The starting design was a 126-residue nanobody, set against a group of strands and loops on a SAM-dependent MTase TRM10-type domain-containing protein from Thermoprotei.

Target sequence: MNKKRGIKIIVENLEESISKWLYIEYKNLARLVGKENVLFTNIKGEYEYRCMKKITDNVFKESISSLTFKESRLIVLDPDACEPLKTTDFTGDTIVLIGGIMGDFPPKHRTRLEISSKIKNENFKEVIFRNLGSGQFPIDMAGLVALMVFNGTELEKIDIIYGLEIEVGKNNSIYLPYAYPLIEGKPAISEEEIEYLKKRIIEDEINLIINQG

Starting nanobody: QVQLVESGGGPVEAGGSLRLSCAASGRTFPGIPMAWFRQAPGKEREFLSVLGPSGGPLSIADSVKGRFTMSRDPAKITVYLQMNGLKPEDTAVYYCAAVSRPYFYRRDDPSGYDDWGQGTQVTVSS

In silico complex, binder last:
């Protein structure tokens, strides 16, 4: 068995509080890539810190701006980057940085604005920016795609669905305008996320009826 | 915003056929849900059909089932409404609509759709 290192992913948390939806995606990311292979940074609230420690021991209150990895190449995943992520980008010690923010729709480019101000080039051997093709990936899906490329699958060979429809009833749907890799023909969204979204929709529907008054 | 342009409307004799097209541009993305509605004079907009991200119609109105078929050209961000067996009561302005809000929508309710085309007139003569 090879002693190859797993992928290294840093998630810089960009939300002031960690919603249930975001927590579910963080948990799924750690499950998909291995909890020892992901590091959550910028976890400033004490409650959020304790919750994140249930996912992995690799939880830091400090931002990426305070961390130094002089021997590592940093790959910043940025939808606005000019070049797509390639298998050959993983040379030597390489770290993938993902901004921990719920996806905006339409996109507001918050990753570039918030991440760029925090990256200190002198703290890394090299900093490069890469996109994941068209569409916006949720955090856990971005990590999964990065893992697949790290393992030798070129991005253009990954089966991806753009837009996910979850039917909730005869005439009702949840539409997620995000990109999801397909694993064995199925989108890699977690069942926990689907269950959460269905429950939230039911609660929102009840509130609308009550407030029609 | 998604810009939607309908085409293919016009006069047609009862029993005839028309094929409507709706081309999407602007802030589009793969798999955007798209629907057809119509509005006859003095009436509210009526749902006809919707296609979701994966293709094939998610829903079609009973009033046109069997006569109207919705499809998509994946090479172009374009949806079609094939209308067969047209009747005078099909006379209406036909609208294309797209979902611009993530999360939740009611497929047959106009309020679930934020982006609309200008409409194309279909007039069916006796």
């Amino acid at each position: 068995m090879n002693k190859k290192r797993g992928i290294k992913i840093i998630v810089e948390n960009l939300e002031e509080s960690i919603s249930k939806w975001l927590y579910i995606e963080y948990k799924n990311l750690a499950r998909l890539v291995g909890k020892e292979n992901v590091l959550f940074t910028n976890i400033k609230g004490e409650y959020e810190y304790r919750c994140m420690k249930k996912i992995t021991d690799n939880v830091f209150k400090e931002s990426i701006s305070s961390l130094t990895f002089k021997e590592s190449r940093l790959i910043v995943l940025d939808p606005d980057a000019c070049e797509p992520l390639k298998t050959t980008d993983f040379t030597g010690d390489t770290i993938v940085l993902i901004g921990g923010i719920m996806g905006d729709f339409p996109p507001k480019h918050r990753t570039r604005l918030e991440i760029s101000s925090k990256i200190k080039n002198e703290n890394f051997k090299e900093v490069i920016f890469r996109n994941l093709g068209s569409g916006q990936f949720p955090i856990d899906m971005a990590g999964l795609v990065a893992l697949m490329v790290f393992n030798g699958t070129e991005l253009e060979k990954i089966d991806i669905i753009y837009g996910l429809e979850i039917e909730v009833g005869k005439n009702n749907s949840i539409y997620l305008p995000y990109a999801y890799p397909l694993i064995e023909g199925k989108p890699a969204i977690s069942e926990e996320e689907i269950e959460y979204l269905k429950k939230r929709i039911i609660e929102d529907e009840i509130n609308l009826i009550i407030n029609q008054g | 915003q998604v810009q939607l342009v309908e085409s293919g409307g016009g006069p047609v004799e009862a029993g005839g056929s028309l094929r409507l097209s709706c081309a999407a541009s602007g802030r589009t993305f793969p798999g955007i849900p798209m629907a057809w509605f119509r509005q006859a004079p003095g009436k509210e907009r009526e749902f006809l059909s919707v296609l979701g991200p994966s293709g094939g119609p998610l829903s079609i109105a009973d009033s046109v089932k069997g006569r109207f078929t919705m499809s998509r050209d994946p090479a172009k961000i374009t949806v079609y409404l094939q209308m067969n067996g047209l009747k005078p009561e099909d006379t209406a302005v036909y609208y294309c609509a797209a979902v611009s809000r993530p999360y939740f929508y009611r497929r047959d309710d106009p309020s679930g759709y934020d982006d609309w085309g200008q409409g194309t007139q279909v007039t069916v003569s006796s």

Residues are numbered sequentially along each chain, not by an antibody scheme. All structures and binding effects were computed rather than measured, and may be mistaken.

The binder's CDR3 ran alongside a target strand, with Tyr103, Tyr105 and Arg107 forming backbone hydrogen bonds to the target's Tyr175, Ser173 and Asn171, respectively. CDR1 rested against target Phe105, Tyr162, Tyr175 and Pro177, while CDR2 met target Gly163, Glu165 and Tyr175. Each trial modified the best design so far, called the incumbent, and was judged against it.

## Trial 1: Positions 105, 107 and 108

Y105F/R107G/D108S was predicted to destabilize the complex. These CDR3 replacements removed side-chain groups that had hydrogen-bonded to target Glu165, Lys170, Asn171 and Ser173. That loss may have mattered, but the variant could not be placed reliably on the target, so its contacts were unknown.

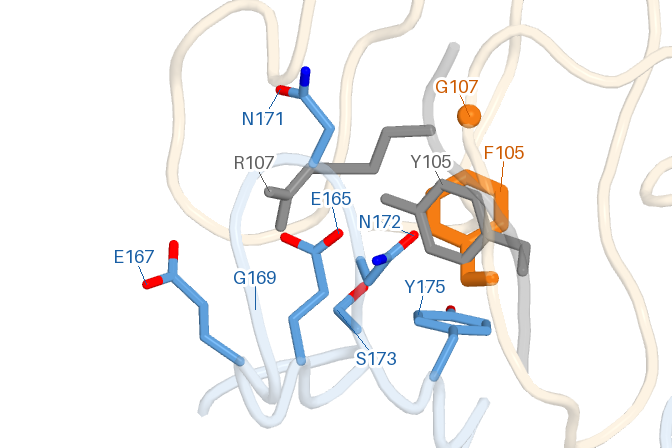
Y105F and R107G near target Glu165, Asn171 and Ser173, with old side chains in gray, new ones in orange and target residues in blue. Only one of the repeated predictions is pictured each time, with dashes for its possible hydrogen bonds; only those that persist from model to model count as bonds in the text.

## Trial 2: Positions 103, 106 and 107

Predicted affinity decreased with Y103I/R106L/R107S. In CDR3, Tyr103 had leaned on target Trp21 and Arg107 had bonded to target Lys170, Asn171 and Ser173, whereas Arg106 had made little contact. Again, the modelled arrangement was too uncertain to explain the result.

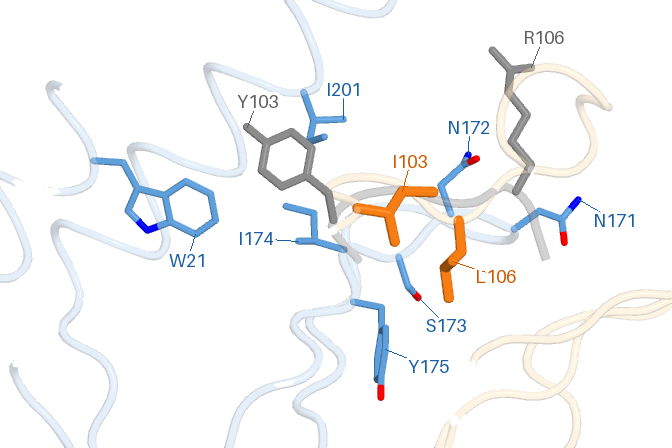
Y103I and R106L with target Trp21, Asn172 and Tyr175.

## Trial 3: Positions 101 and 107

R101G/R107H brought a large predicted gain and became the incumbent. In CDR3, His107 gave up arginine's bond to target Lys170, kept those to Asn171 and Ser173, and added packing against Asn172. Binder position 101 only grazed the target before and after. Elsewhere, the backbone of binder Gly31 gained a bond to target Tyr175, while binder Tyr105 lost its packing there. A compact ring at 107 or added flexibility at 101 could have helped, but their effects were not separated.

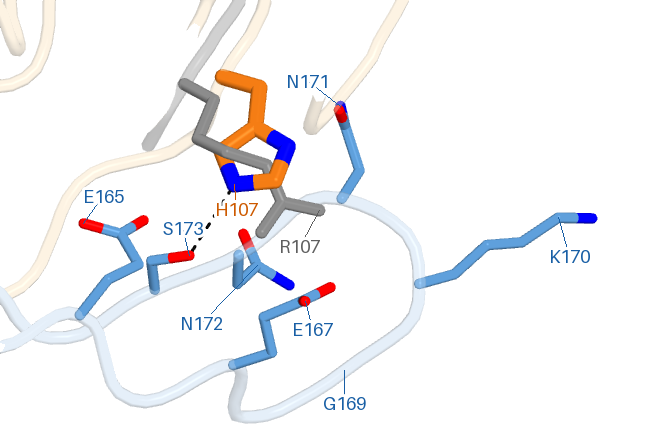
R107H beside target Lys170, Asn171, Asn172 and Ser173.

## Trial 4: Position 102

P102V was predicted to be deleterious. The CDR3 proline had nestled against target Phe105 and Pro177, whereas valine merely brushed Tyr175. CDR1 also lost contacts with target Tyr162 and Tyr175, suggesting that the change disturbed the neighboring loop.

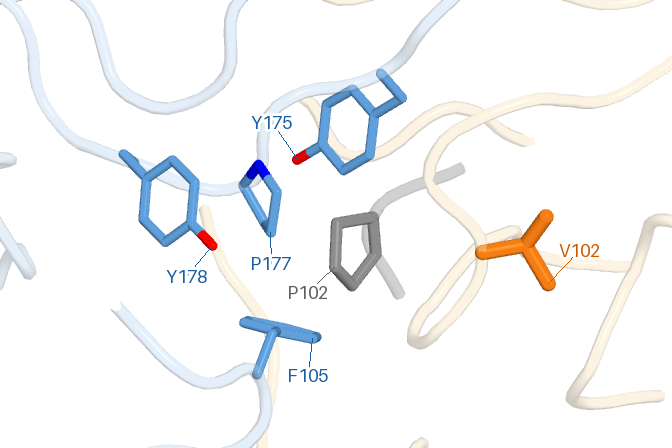
P102V near target Phe105, Tyr175 and Pro177.

## Trial 5: Positions 102, 104 and 106

P102A/F104I/R106N gave a predicted loss. Like valine, alanine at CDR3 position 102 failed to retain the packing against target Phe105 and Pro177. Binder Ile104 kept phenylalanine's contact with target Ile201 but not Asn172, and position 106 stayed peripheral. Reduced packing at either of the first two sites could have contributed.

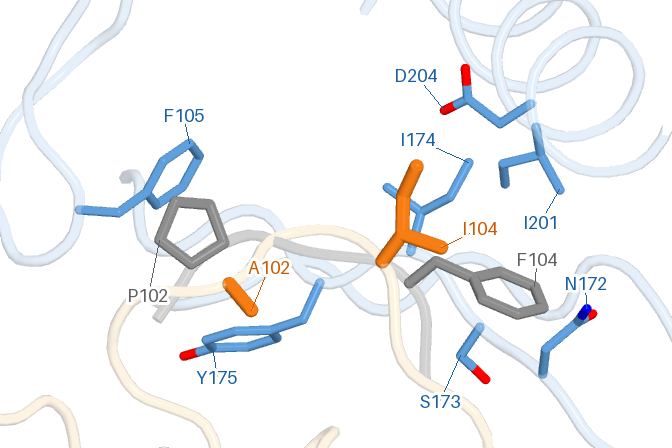
F104I and P102A with target Phe105, Asn172 and Ile201.

## Trial 6: Positions 32, 53 and 105

I32F/P53A/Y105F was predicted to stabilize the complex, and all three replacements were carried forward. In CDR1, Phe32 packed against target Tyr175, which isoleucine had scarcely reached. In CDR2, Ala53 made less packing contact but formed a backbone hydrogen bond to target Glu165, plausibly through the amide hydrogen that proline lacks. In CDR3, Phe105 lost tyrosine's contacts with Glu165 but met Tyr175. Together, the changes may have given that target tyrosine a better aromatic surround.

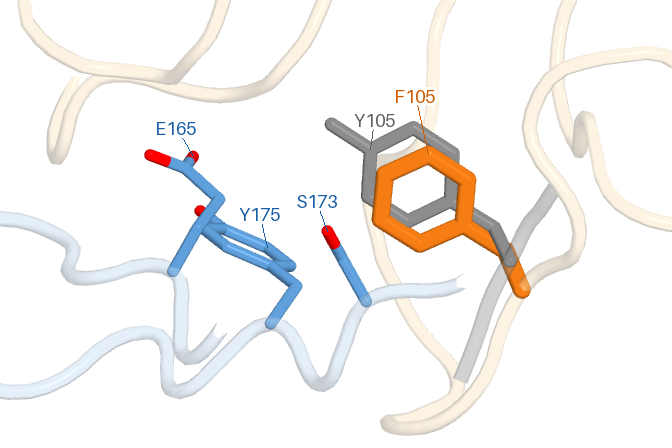
Y105F beside target Glu165, Ser173 and Tyr175.

## Trial 7: Positions 29 and 105

With F29Y/F105M, predicted affinity decreased sharply. CDR1 residue 29 shifted from target Ser134, Gly135 and Tyr162 to target Phe105, which lost its contacts with binder Arg27 and Pro30. In CDR3, the flexible Met105 preserved the backbone bond to target Ser173 but not the ring's packing against Ser173 and Tyr175. Either disruption could have been costly.

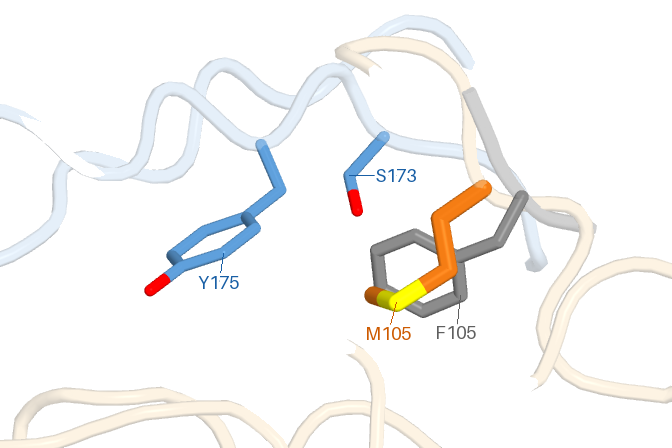
F105M with target Ser173 and Tyr175.

## Trial 8: Position 54

The CDR2 replacement S54L was predicted to be damaging. Serine had lightly touched target Gly163. The larger, nonpolar leucine reached target Ile161, while binder Tyr103 lost contact with target Leu176. These contacts did not clearly explain the outcome.

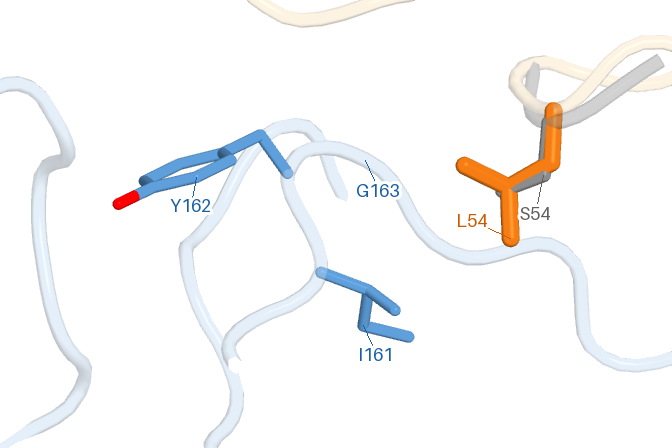
S54L near target Ile161, Tyr162 and Gly163.

## Trial 9: Positions 102 and 108

P102Y/D108T was predicted to be neutral, and the incumbent stayed. In this background, binder Pro102 only skimmed target Tyr175, as did the tyrosine replacing it. Farther along CDR3, Thr108 exchanged aspartate's hydrogen bond to target Asn171 for packing, while binder Ser59 gained a bond to that asparagine, perhaps compensating.

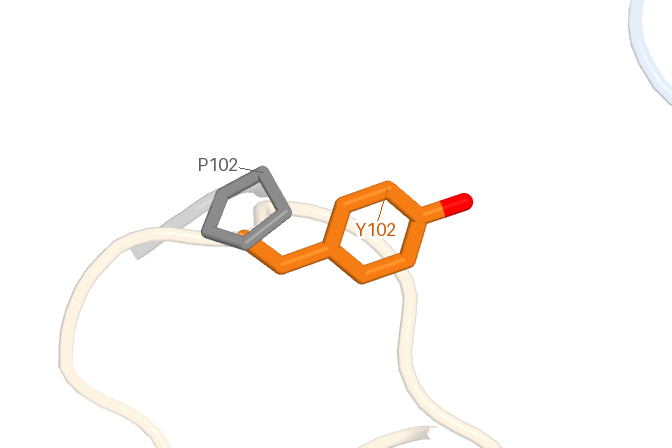
P102Y, with no target residue near enough to be drawn.

## Trial 10: Positions 30, 53 and 105

Predicted affinity was essentially unchanged by P30I/A53P/F105W, which was not retained. Binder Ile30 added contacts with target Gly163 and Tyr178, and Pro53 traded the backbone bond to target Glu165 for broader packing. Binder Trp105 kept an aromatic ring against target Ser173 and Tyr175 while reaching Glu165 and Ile174. Losses elsewhere, including the bond from binder Asp108 to target Asn171, may have offset the extra packing.

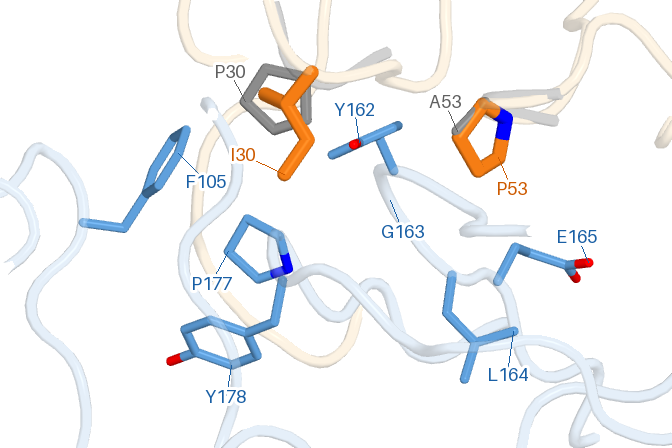
P30I and A53P with target Tyr162, Gly163, Glu165 and Tyr178.

## Trial 11: Position 105

F105L was predicted to be strongly deleterious. Leucine maintained the CDR3 backbone bond to target Ser173, but the packing against Ser173 and Tyr175 disappeared. This single replacement suggested that hydrophobicity was insufficient here, and that the site favored a broad, flat ring.

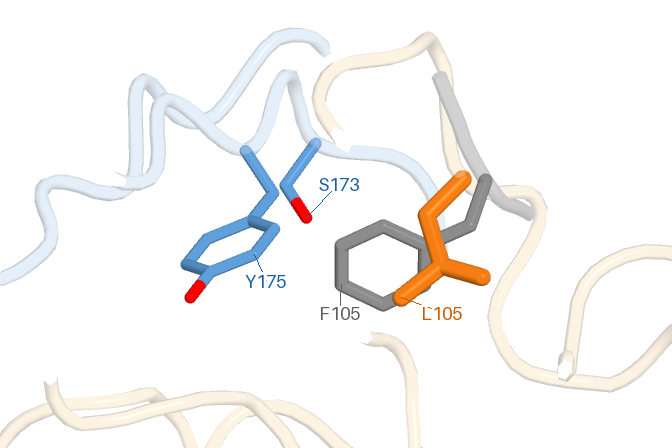
F105L beside target Ser173 and Tyr175.

## Trial 12: Positions 104 and 105

A predicted loss followed F104H/F105I. In CDR3, His104 hydrogen-bonded to target Asn172, where phenylalanine had packed, and stayed against Ile201 and Glu205. Binder Ile105 retained packing with target Tyr175 but not Ser173, and binder Gly31 lost its backbone bond to target Tyr162. The result fitted an aromatic preference at 105, although histidine may have contributed.

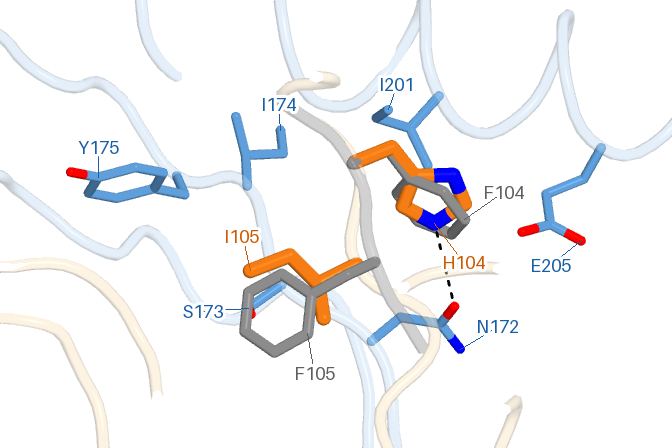
F104H and F105I with target Asn172, Ser173, Tyr175 and Ile201.

## Trial 13: Position 103

Y103G was predicted to be advantageous and produced the new incumbent. Glycine gave up tyrosine's packing against target Leu176 but preserved the backbone bond to Tyr175. The contacts alone did not explain the improvement. Possibly, removing the side chain let CDR3 lie along the target strand with less strain.

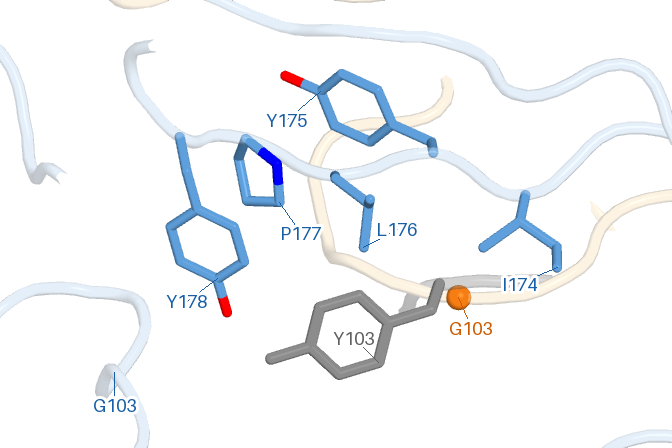
Y103G near target Tyr175, Leu176 and Pro177.

## Trial 14: Position 103

G103I caused a large predicted loss. Isoleucine made the same backbone bond to target Tyr175 and added no contacts, so the cause was not evident. Its branching close to the backbone may have restricted a CDR3 conformation that glycine readily adopted.

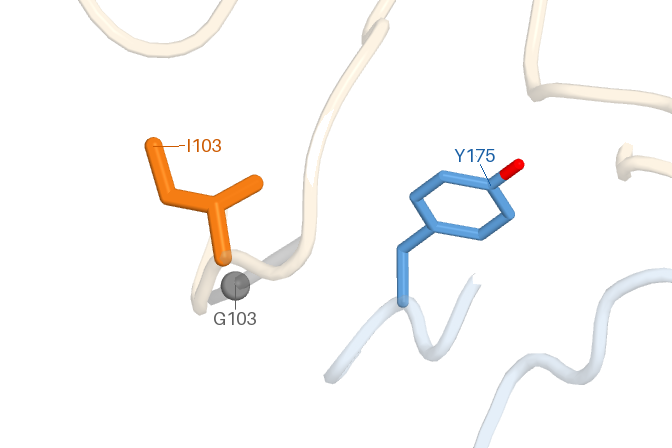
G103I beside target Tyr175.

## Trial 15: Positions 30 and 103

P30W/G103F was predicted to destabilize the complex greatly. In CDR1, Trp30 lost proline's contact with target Phe105 but reached Gly135 and hydrogen-bonded to Tyr175. In CDR3, Phe103 added packing against target Trp21 and Leu176. These new contacts did not account for the decline, which could have reflected the cost of bulk at either position.

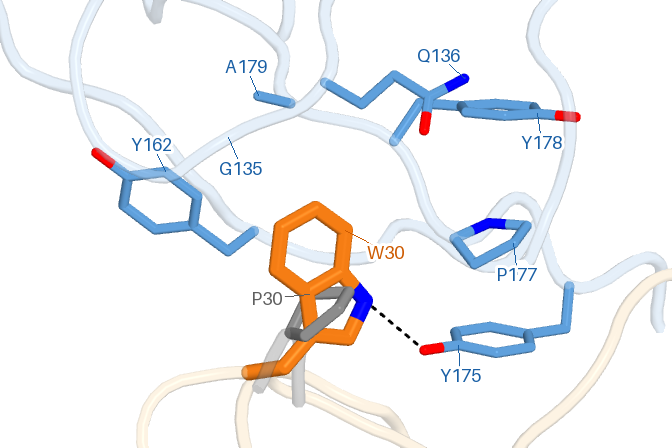
P30W with target Gly135, Tyr162, Tyr175 and Pro177.

## Trial 16: Positions 27 and 107

R27D/H107V was predicted to be severely damaging. In CDR1, the long Arg27 side chain had lain against target Phe105, whereas the short aspartate found no lasting contact. In CDR3, Val107 still engaged target Asn171 but lost histidine's packing against Asn172 and, being nonpolar, its hydrogen bond to Ser173. Either replacement could have been responsible.

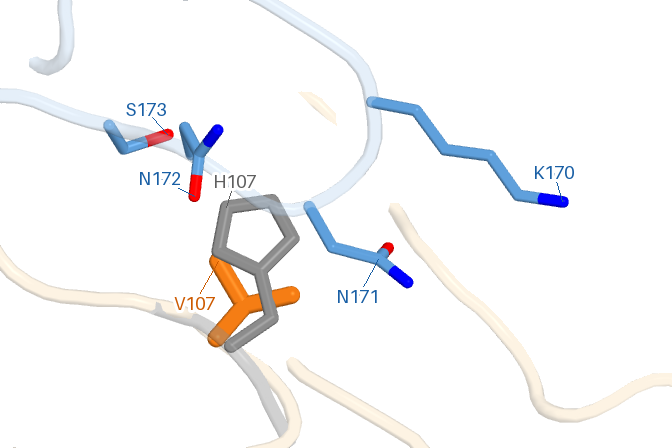
H107V near target Asn171, Asn172 and Ser173.

## The final design and the target's preferences

The best design came from trial 13 and carried I32F/P53A/R101G/Y103G/Y105F/R107H. Its interface was modelled with confidence, and it represented a large predicted gain over the start.

Final nanobody: QVQLVESGGGPVEAGGSLRLSCAASGRTFPGFPMAWFRQAPGKEREFLSVLGASGGPLSIADSVKGRFTMSRDPAKITVYLQMNGLKPEDTAVYYCAAVSGPGFFRHDDPSGYDDWGQGTQVTVSS

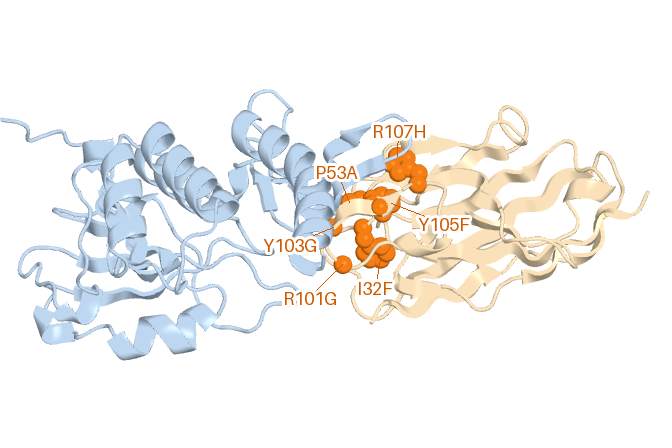
The final complex, with the target in pale blue, the binder in pale orange and side chains that differ from the start as orange spheres.

The predictions favored a CDR3 that paired its backbone with target Tyr175, Ser173 and Asn171 through binder positions 103, 105 and 107. Single replacements supported glycine at 103 and an aromatic ring at 105, as well as proline over valine at 102. Histidine at 107, combining packing with hydrogen bonding, and phenylalanine at 104, against target Asn172 and Ile201, also appeared suitable, although these positions were varied only alongside others.

Around that strand, the favored design placed binder Phe32 against target Tyr175 and the backbone of binder Ala53 against target Glu165, both introduced as part of a group. Binder Arg27, Phe29 and Pro30 covered the patch around target Phe105 and Tyr162. The predictions argued against aliphatic side chains at binder position 105, bulk at 103 and leucine at 54, and they gave no dependable reward for simply adding contacts.